Researcher: The target is 3-oxoacyl-ACP synthase from Streptomyces: MTSFAAVSTYLPPSVPISELREESPLDAGMARRFQRFYGLASVCRDPERTEAELLLAAAAKLDGLRGREERVRYLVQARTFVSSRPDPTSALRDIGRELGLSNATAFSVAGQACASGLQAVDICGRLLAADADPDALALVLTGEKTFTPVARCVPRSNVGGEAAAAVLVRRGGTADGDRVLGRAVRTYGEYHAEAITGEASSAEFNKLYPEALGEVLLAACADSGVTLDDIDLIIPHSVNTISWKAVADRFGFPVERIFLDNIPVTGHCFAADPFINYGTAGQLGRLRPGARYLLTAVGLGATYSAMVVEH

The starting minibinder is: MYIEITAVDQSEEAQKKLLEKLKKYLKEEAKKNDGGKDSYVLVAQVLNKHSLQNQLEEFTIYRNN

Here is the predicted structure of the unmutated complex.
């Protein structure tokens, strides 16, 4: 069984999307449409920090890591974009060194786009379940810079945000920390071109999206031995409000039980979204002890992922 | 499902051990999931700092019907 021992985030200051009009492909007309119809307003940007510095800023706020660095057996970066960057291994190695993770095996997980964060947590939980030390920990880091056109903006979908999350993962079975009750993943490879081009609006993808997302939510609930009615709050990926309203309408789920508060503030922070939203929901007092929360992610290409967490 | 793993700061032996654990993970996922129409694919890369060669190992599991 997998548990979150702690979740922390770093959210740089927000910038109104109207001020980002020189960030191709985003222009003034597109920014107005995003504001008017998609529920976007501002996004996180940190021009001074590198990707590694964003991840370190999130990790620095993480309760329970200090004094337990030697227990971290896995350091995992979840990446939205498949990286061809020179020497990606040196950045994660430098992060491990800075955090004092002398016993950690380090690797990155990619290929599921924005669903890579939830995937990395599950991989870590399975690795820890097989570890000889029941007190072993794993650290998942995720957060991206918006250097590429597709990271900056996907037309008719979202504007990318630069923020980071850190998740300390442990073997479940204690009363402390948030417990993963179950999960589901569905992968539909016929939309691979959307992942390459960044086009999220093909007619076939849009028709499938509400059904596929709803099915994965129901499957995650079934795997957890609960129903959707037992979920206090859906903690989603922060793409836009229109797509979530469509899912809510299709499945008769109250839109007020979907945590959409960060969409106008952070933008879409890629694989970090469900953890950022879980953190903000906690800060706002929306996470009740013993209640159940449905974390979701959808990665272009397409992967639909959901995870039930009992707080 | 497509999962790309980039191993960091590991000897060839340590990367091999990690890969075996991840192959086991994928086998368990394939037995558990009846989602999508795609097979599970694991791609592992090793970056040698004295060489710019990419080493790819591809491991594919077809979904059981």
């Amino acid at each position: 069984m997998t548990s979150f021992a702690a979740v922390s985030t770093y959210l740089p200051p927000s910038v109104p999307i109207s001020e980002l009009r020189e960030e191709s492909p985003l222009d003034a007309g597109m920014a107005r449409r995003f504001q008017r119809f998609y529920g976007l307003a501002s996004v996180c940007r940190d021009p001074e920090r590198t990707e590694a510095e964003l991840l370190l800023a999130a990790a620095a706020k993480l309760d329970g890591l200090r004094g337990r660095e030697e227990r971290v057996r896995y350091l995992v970066q979840a990446r939205t974009f498949v990286s061809s960057r020179p020497d990606p291994t040196s950045a994660l190695r430098d992060i491990g060194r800075e955090l004092g993770l002398s016993n950690a095996t380090a690797f990155s997980v990619a290929g599921q786009a924005c669903a890579s964060g939830l995937q990395a947590v599950d991989i870590c939980g399975r690795l820890l379940a097989a570890d000889a030390d029941p007190d072993a920990l794993a650290l998942v880091l995720t957060g991206e810079k918006t250097f590429t056109p597709v990271a900056r903006c996907v037309p008719r979908s979202n504007v990318g945000g630069e923020a980071a999350a850190a998740v300390l993962v442990r073997r479940g079975g204690t009363a402390d920390g948030d417990r993963v009750l179950g999960r589901a993943v569905r992968t539909y490879g016929e939309y691979h071109a959307e992942a390459i081009t960044g086009e999220a609006s093909s007619a076939e993808f849009n028709k499938l999206y509400p059904e596929a997302l709803g099915e994965v939510l129901l499957a995650a609930c079934a795997d957890s031995g609960v129903t959707l009615d037992d979920i206090d709050l859906i903690i989603p990926h922060s793409v836009n409000t229109i797509s979530w309203k469509a899912v809510a309408d299709r499945f008769g789920f109250p839109v007020e039980r979907i945590f959409l508060d960060n969409i106008p503030v952070t933008g879409h922070c890629f694989a970090a979204d469900p953890f950022i939203n879980y953190g903000t929901a906690g800060q706002l007092g929306r996470l009740r002890p013993g209640a159940r929360y449905l974390l979701t992610a959808v990665g272009l290409g397409a992967t639909y992922s959901a995870m039930v967490v009992e707080h | 499902m497509y999962i790309e793993i980039t191993a960091v700061d590991q000897s060839e032996e340590a990367q091999k051990k990690l890969l075996e654990k991840l192959k086991k993970y994928l086998k368990e996922e394939a037995k558990k999931n009846d989602g999508g129409k795609d097979s599970y694919v694991l791609v592992a890369q090793v970056l040698n700092k004295h060489s710019l060669q990419n080493q790819l190992e591809e491991f594919t599991i077809y979904r059981n019907n």

Modeller: Every structure and binding effect discussed here is computed, and none is measured.

Researcher: What do the binder mutations Tyr2 to Arg, Glu4 to Asp and Gln10 to Leu do in the first trial?

Modeller: They are predicted to diminish binding sharply. Originally, Tyr2 rests against the target's Gly111, while Glu4 and Gln10 hydrogen-bond to its backbone at Ala110 and Ala106. The variant has no reliable placement, and no single mutation can be blamed.

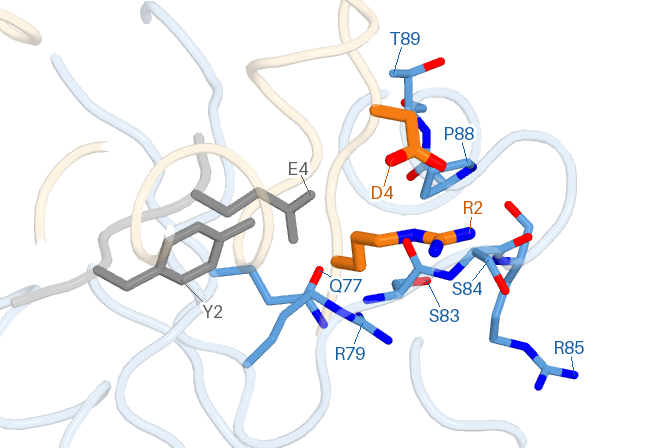
Glu4 to Asp and Tyr2 to Arg, overlaid on the earlier pose, with old side chains gray, new ones orange and target residues, including Arg79 and Arg85, blue. Each close-up shows one of several predicted models, with close polar atoms joined by dashes; the discussion ignores those that don't recur across predictions.

Researcher: And Ile61 to Val?

Modeller: Predicted binding is essentially unchanged, so Ile61 stays. Neither side chain at this third-strand position keeps contact with the target.

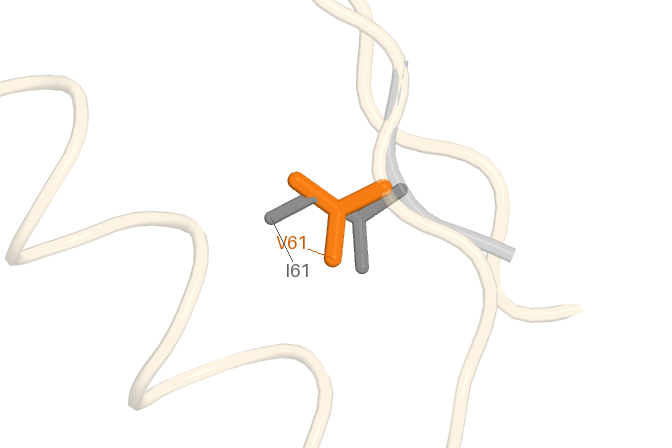
Ile61 to Val, with no target residue near enough to draw.

Researcher: What about Ile5 to Glu, Asn33 to Trp and Asp38 to Glu?

Modeller: The trio badly underperforms in silico, and its position is uncertain. Ile5, on the first strand, lies against the target's Phe107 and Val109, where a charge would probably be costly. The loop mutations may also matter, since Asn33 grazes target Val185 and Asp38 hydrogen-bonds to the target backbone at Gly189.

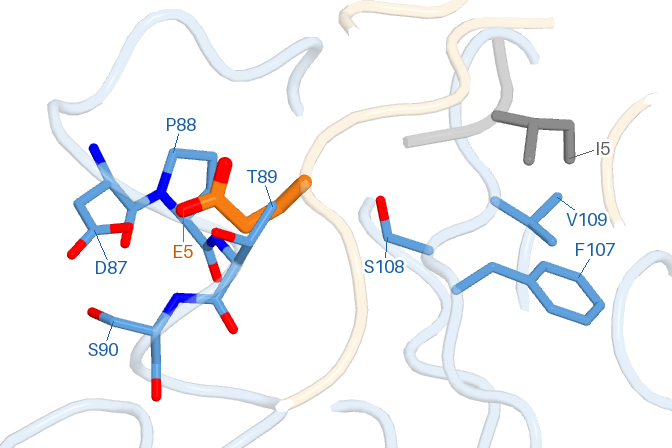
Ile5 to Glu, overlaid on the earlier pose beside target Phe107 and Val109.

Researcher: How does Glu29 to Lys fare?

Modeller: It is computed to be unfavorable. Glu29, on the binder's helix, forms salt bridges with the target's Arg126 and Arg183, despite the target's Asp122 nearby. The variant's contacts are unresolved, but lysine plausibly turns attraction to those arginines into repulsion.

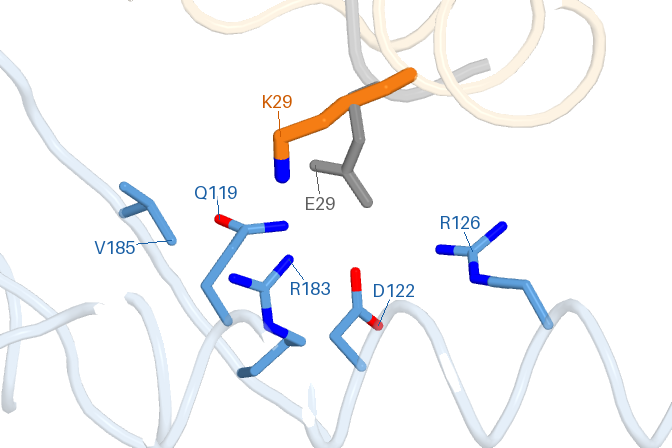
Glu29 to Lys near target Asp122, Arg126 and Arg183.

Researcher: What about Tyr2 to Val, Glu4 to Lys and Leu18 to Phe?

Modeller: Together they are predicted to boost binding, giving a new best design so far. Val2 makes a backbone hydrogen bond to target Gln112, replacing tyrosine's contact with target Gly111. Lys4 keeps the backbone pairing with the target's Ala110 and also reaches its Val82. On the helix, Phe18 covers target Thr105 and Phe107 as leucine did. An aromatic ring may suit that patch, but the contributions cannot be separated.

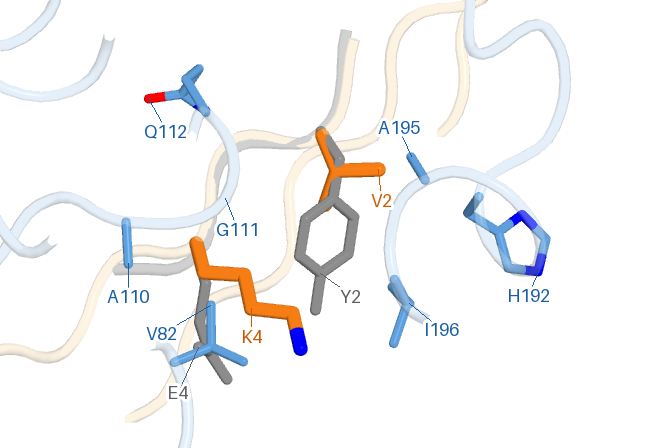
Glu4 to Lys and Tyr2 to Val near target Val82, Ala110 and Gln112.

Researcher: From there, what do Ile3 to Phe, Ala7 to Ser and Glu29 to Gln do?

Modeller: That variant is far less likely to bind, by the model, and cannot be placed reliably. Ile3 lightly contacts the target around Val109 and Ile123, and Ala7 skims its Ala106 and Phe107. Added bulk at position 3, polarity at 7 or the loss of Glu29's charge could each contribute.

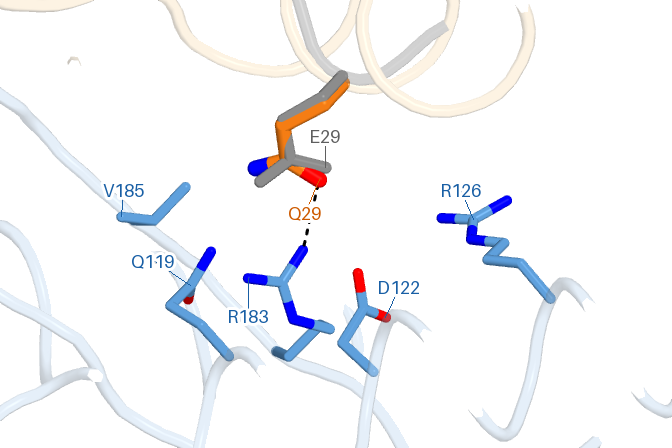
Glu29 to Gln near target Arg126 and Arg183.

Researcher: And Ile3 to Leu alone?

Modeller: It underperforms the best design so far in silico. Leucine no longer brushes target Gln112, and its neighbors loosen: Met1, Val2 and Ile5 lose contacts with the target's Val185, Gln112 and Val109, respectively. New contacts, including a hydrogen bond from Lys4 to target Ser83, apparently do not compensate. Isoleucine's shape may seat the strand better.

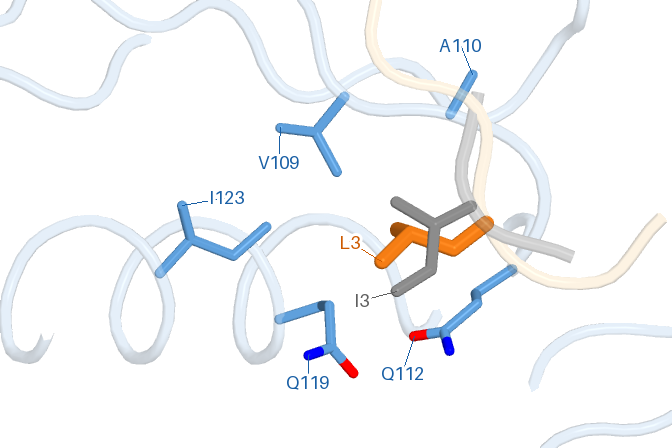
Ile3 to Leu among target Val109, Gln112 and Ile123.

Researcher: What happens with Glu58 to Ser?

Modeller: It is predicted to destabilize the complex. Neither residue holds a target contact from this third-strand position. Ile5 loses touch with target Val109, but the local contacts do not explain why.

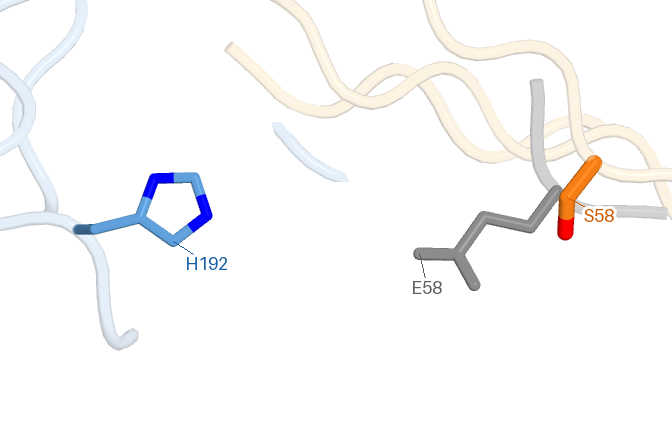
Glu58 to Ser, with target His192.

Researcher: How about Glu28 to Arg, Leu47 to Met and Tyr62 to Phe?

Modeller: The set is computed to be strongly unfavorable. Glu28's salt bridge to target Arg126 gives way to neighboring positive charges, a likely penalty. On the second strand, residue 47 trades target Thr89 for Pro88, while residue 62 remains without lasting contact. Ile5 and Val8 also lose target Val109 and Thr89, so charge may not be the whole explanation.

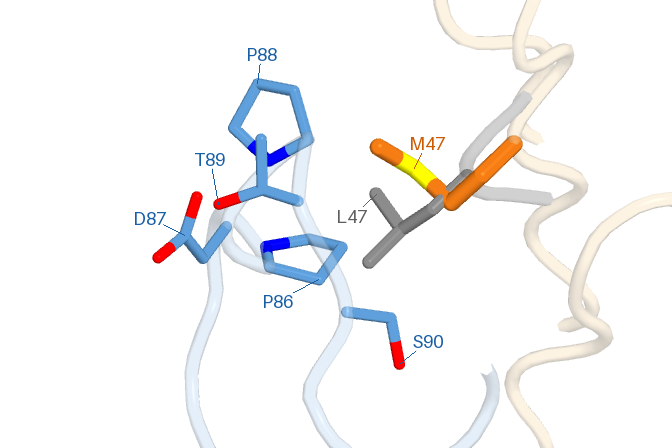
Leu47 to Met beside target Pro88 and Thr89.

Researcher: And Ser39 to Asn?

Modeller: It outperforms the best design so far in silico and is carried forward. Neither version of this loop residue steadily touches the target. Leu47 gains a backbone hydrogen bond to target Arg93, so the benefit may be indirect.

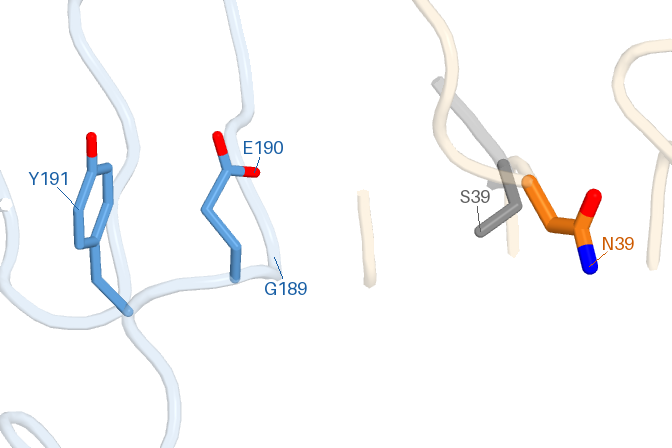
Ser39 to Asn near target Gly189, Glu190 and Tyr191.

Researcher: What do Thr6 to Val, Lys24 to Glu and Asn33 to Asp do?

Modeller: They are predicted to destabilize the complex greatly. The binder shifts along the target strand: residue 6 pairs with target Ala106 instead of Ser108, and Lys4 with target Ser108 instead of Ala110. Residue 33 moves its hydrogen bond from target Arg186 to Thr187, while residue 24 stays unengaged. The slipped strand pairing may account for the loss.

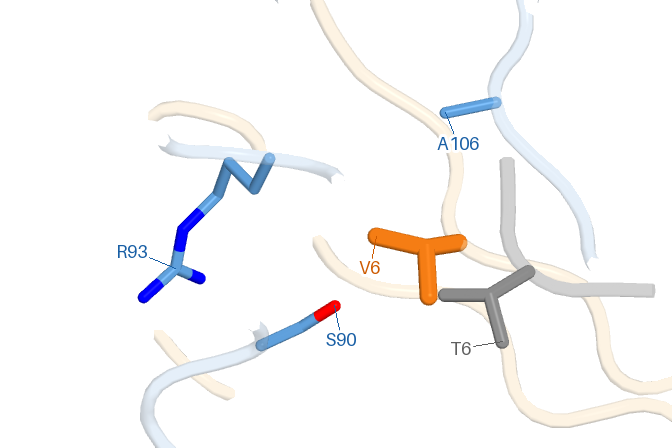
Thr6 to Val near target Ser90, Arg93 and Ala106, with the old binder overlaid on the new pose.

Researcher: What about Ile3 to Arg?

Modeller: The model makes binding much less likely and yields no dependable arrangement. Ile3's surroundings include the target's hydrophobic Val109 and Ile123, which probably accommodate a long, charged side chain poorly. Since leucine also underperforms, shape seems to matter too.

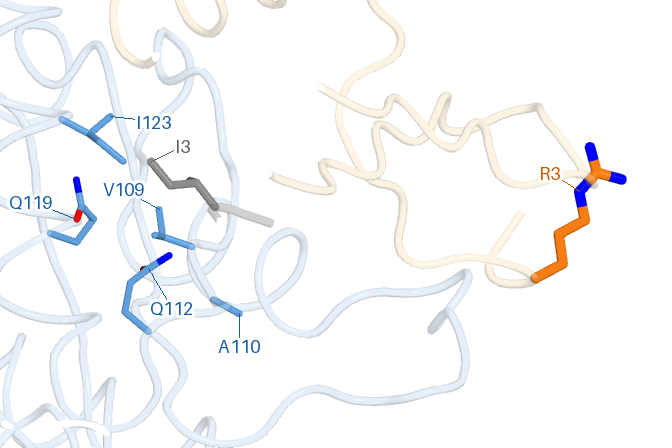
Ile3 to Arg, overlaid on the earlier pose near target Val109 and Ile123.

Researcher: And Met1 to Thr, Val8 to Glu and Phe18 to Ser?

Modeller: These are predicted to diminish binding severely, leaving the placement unclear. Beforehand, Met1 meets target Gln112 and Val185, Val8 sits against target Arg93 and Ala106, and Phe18 covers target Thr105 and Phe107. Making all three polar presumably sacrifices hydrophobic packing, though each one's share is unknown.

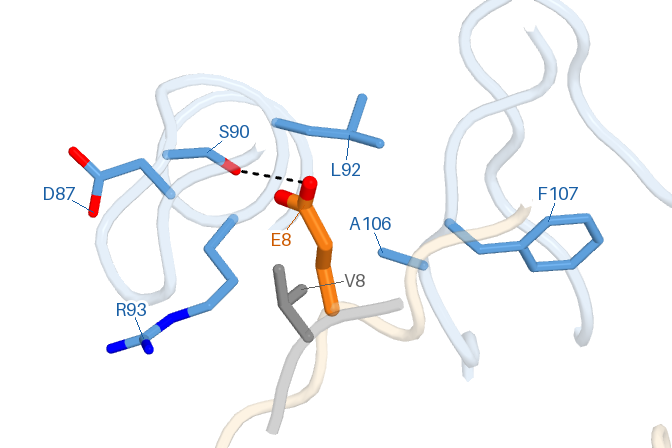
Val8 to Glu near target Arg93, Ala106 and Phe107.

Researcher: How do Glu28 to Asp, Lys32 to Arg and Ala44 to Leu fare?

Modeller: They are predicted to stabilize the complex, and all are kept. The shorter Asp28 retains the salt bridge to target Arg126 and also nestles against it. Residue 32 switches its salt bridge from target Asp223 to Asp122, although it lies near the target's positive Arg126 and Arg183. Residue 44, on the second strand, has no persistent target contact either way. Better charge pairing is plausible, but no mutation is isolated.

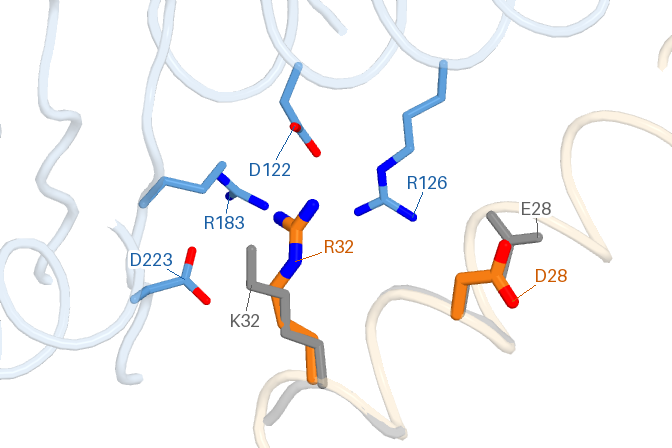
Lys32 to Arg and Glu28 to Asp with target Asp122, Arg126, Arg183 and Asp223.

Researcher: What does Lys24 to Glu do alone?

Modeller: It is computed to be about neutral and is not kept. This helix position engages the target in neither form, though Asp9 loses its packing against target Arg93. That suggests the earlier slipped strand owes more to Thr6 to Val, Asn33 to Asp or the combination.

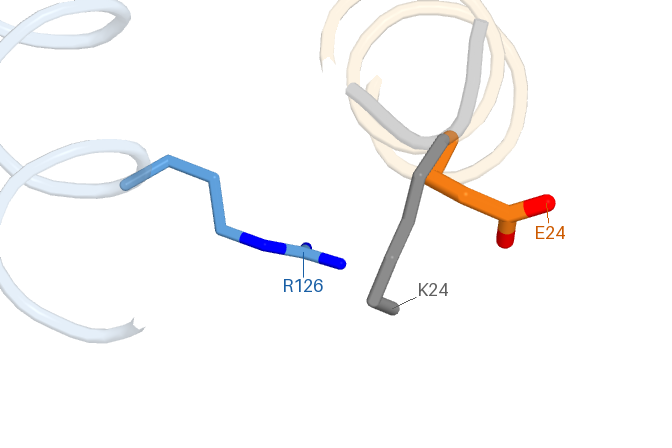
Lys24 to Glu, with target Arg126.

Researcher: Which design is best overall?

Modeller: The one combining Tyr2 to Val, Glu4 to Lys, Leu18 to Phe, Glu28 to Asp, Lys32 to Arg, Ser39 to Asn and Ala44 to Leu. It far outperforms the start in silico, with a confidently predicted interface: MVIKITAVDQSEEAQKKFLEKLKKYLKDEAKRNDGGKDNYVLVLQVLNKHSLQNQLEEFTIYRNN

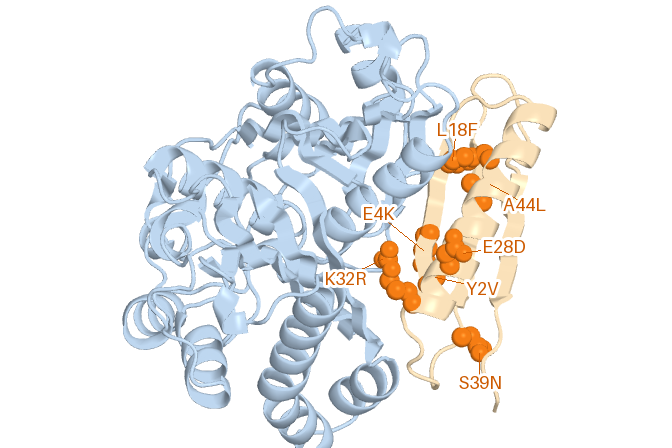
The final complex, with the target pale blue, the binder pale orange and mutated side chains as orange spheres.

Researcher: What does this target want from a binder?

Modeller: The predictions favor a strand whose residues 4, 6 and 8 pair with the target backbone at Ala110, Ser108 and Ala106. Around it they favor hydrophobic side chains: isoleucine at 3, Ile5 and Phe18 against target Phe107, and Val8 against target Ala106.

On the helix, they favor acids at 28 and 29 facing target Arg126 and Arg183, with Arg32 reaching target Asp122 in the best design. Lys21 hydrogen-bonds to target Tyr74, and Tyr25 to target Gln119 and Asp122, though no trial varies either.

The predictions argue against leucine or arginine at 3, lysine at 29 and, despite its lack of contact, serine at 58. Less directly, the combined mutations suggest avoiding a positive charge at 28, polar replacements on the hydrophobic face and changes that shift the strand pairing.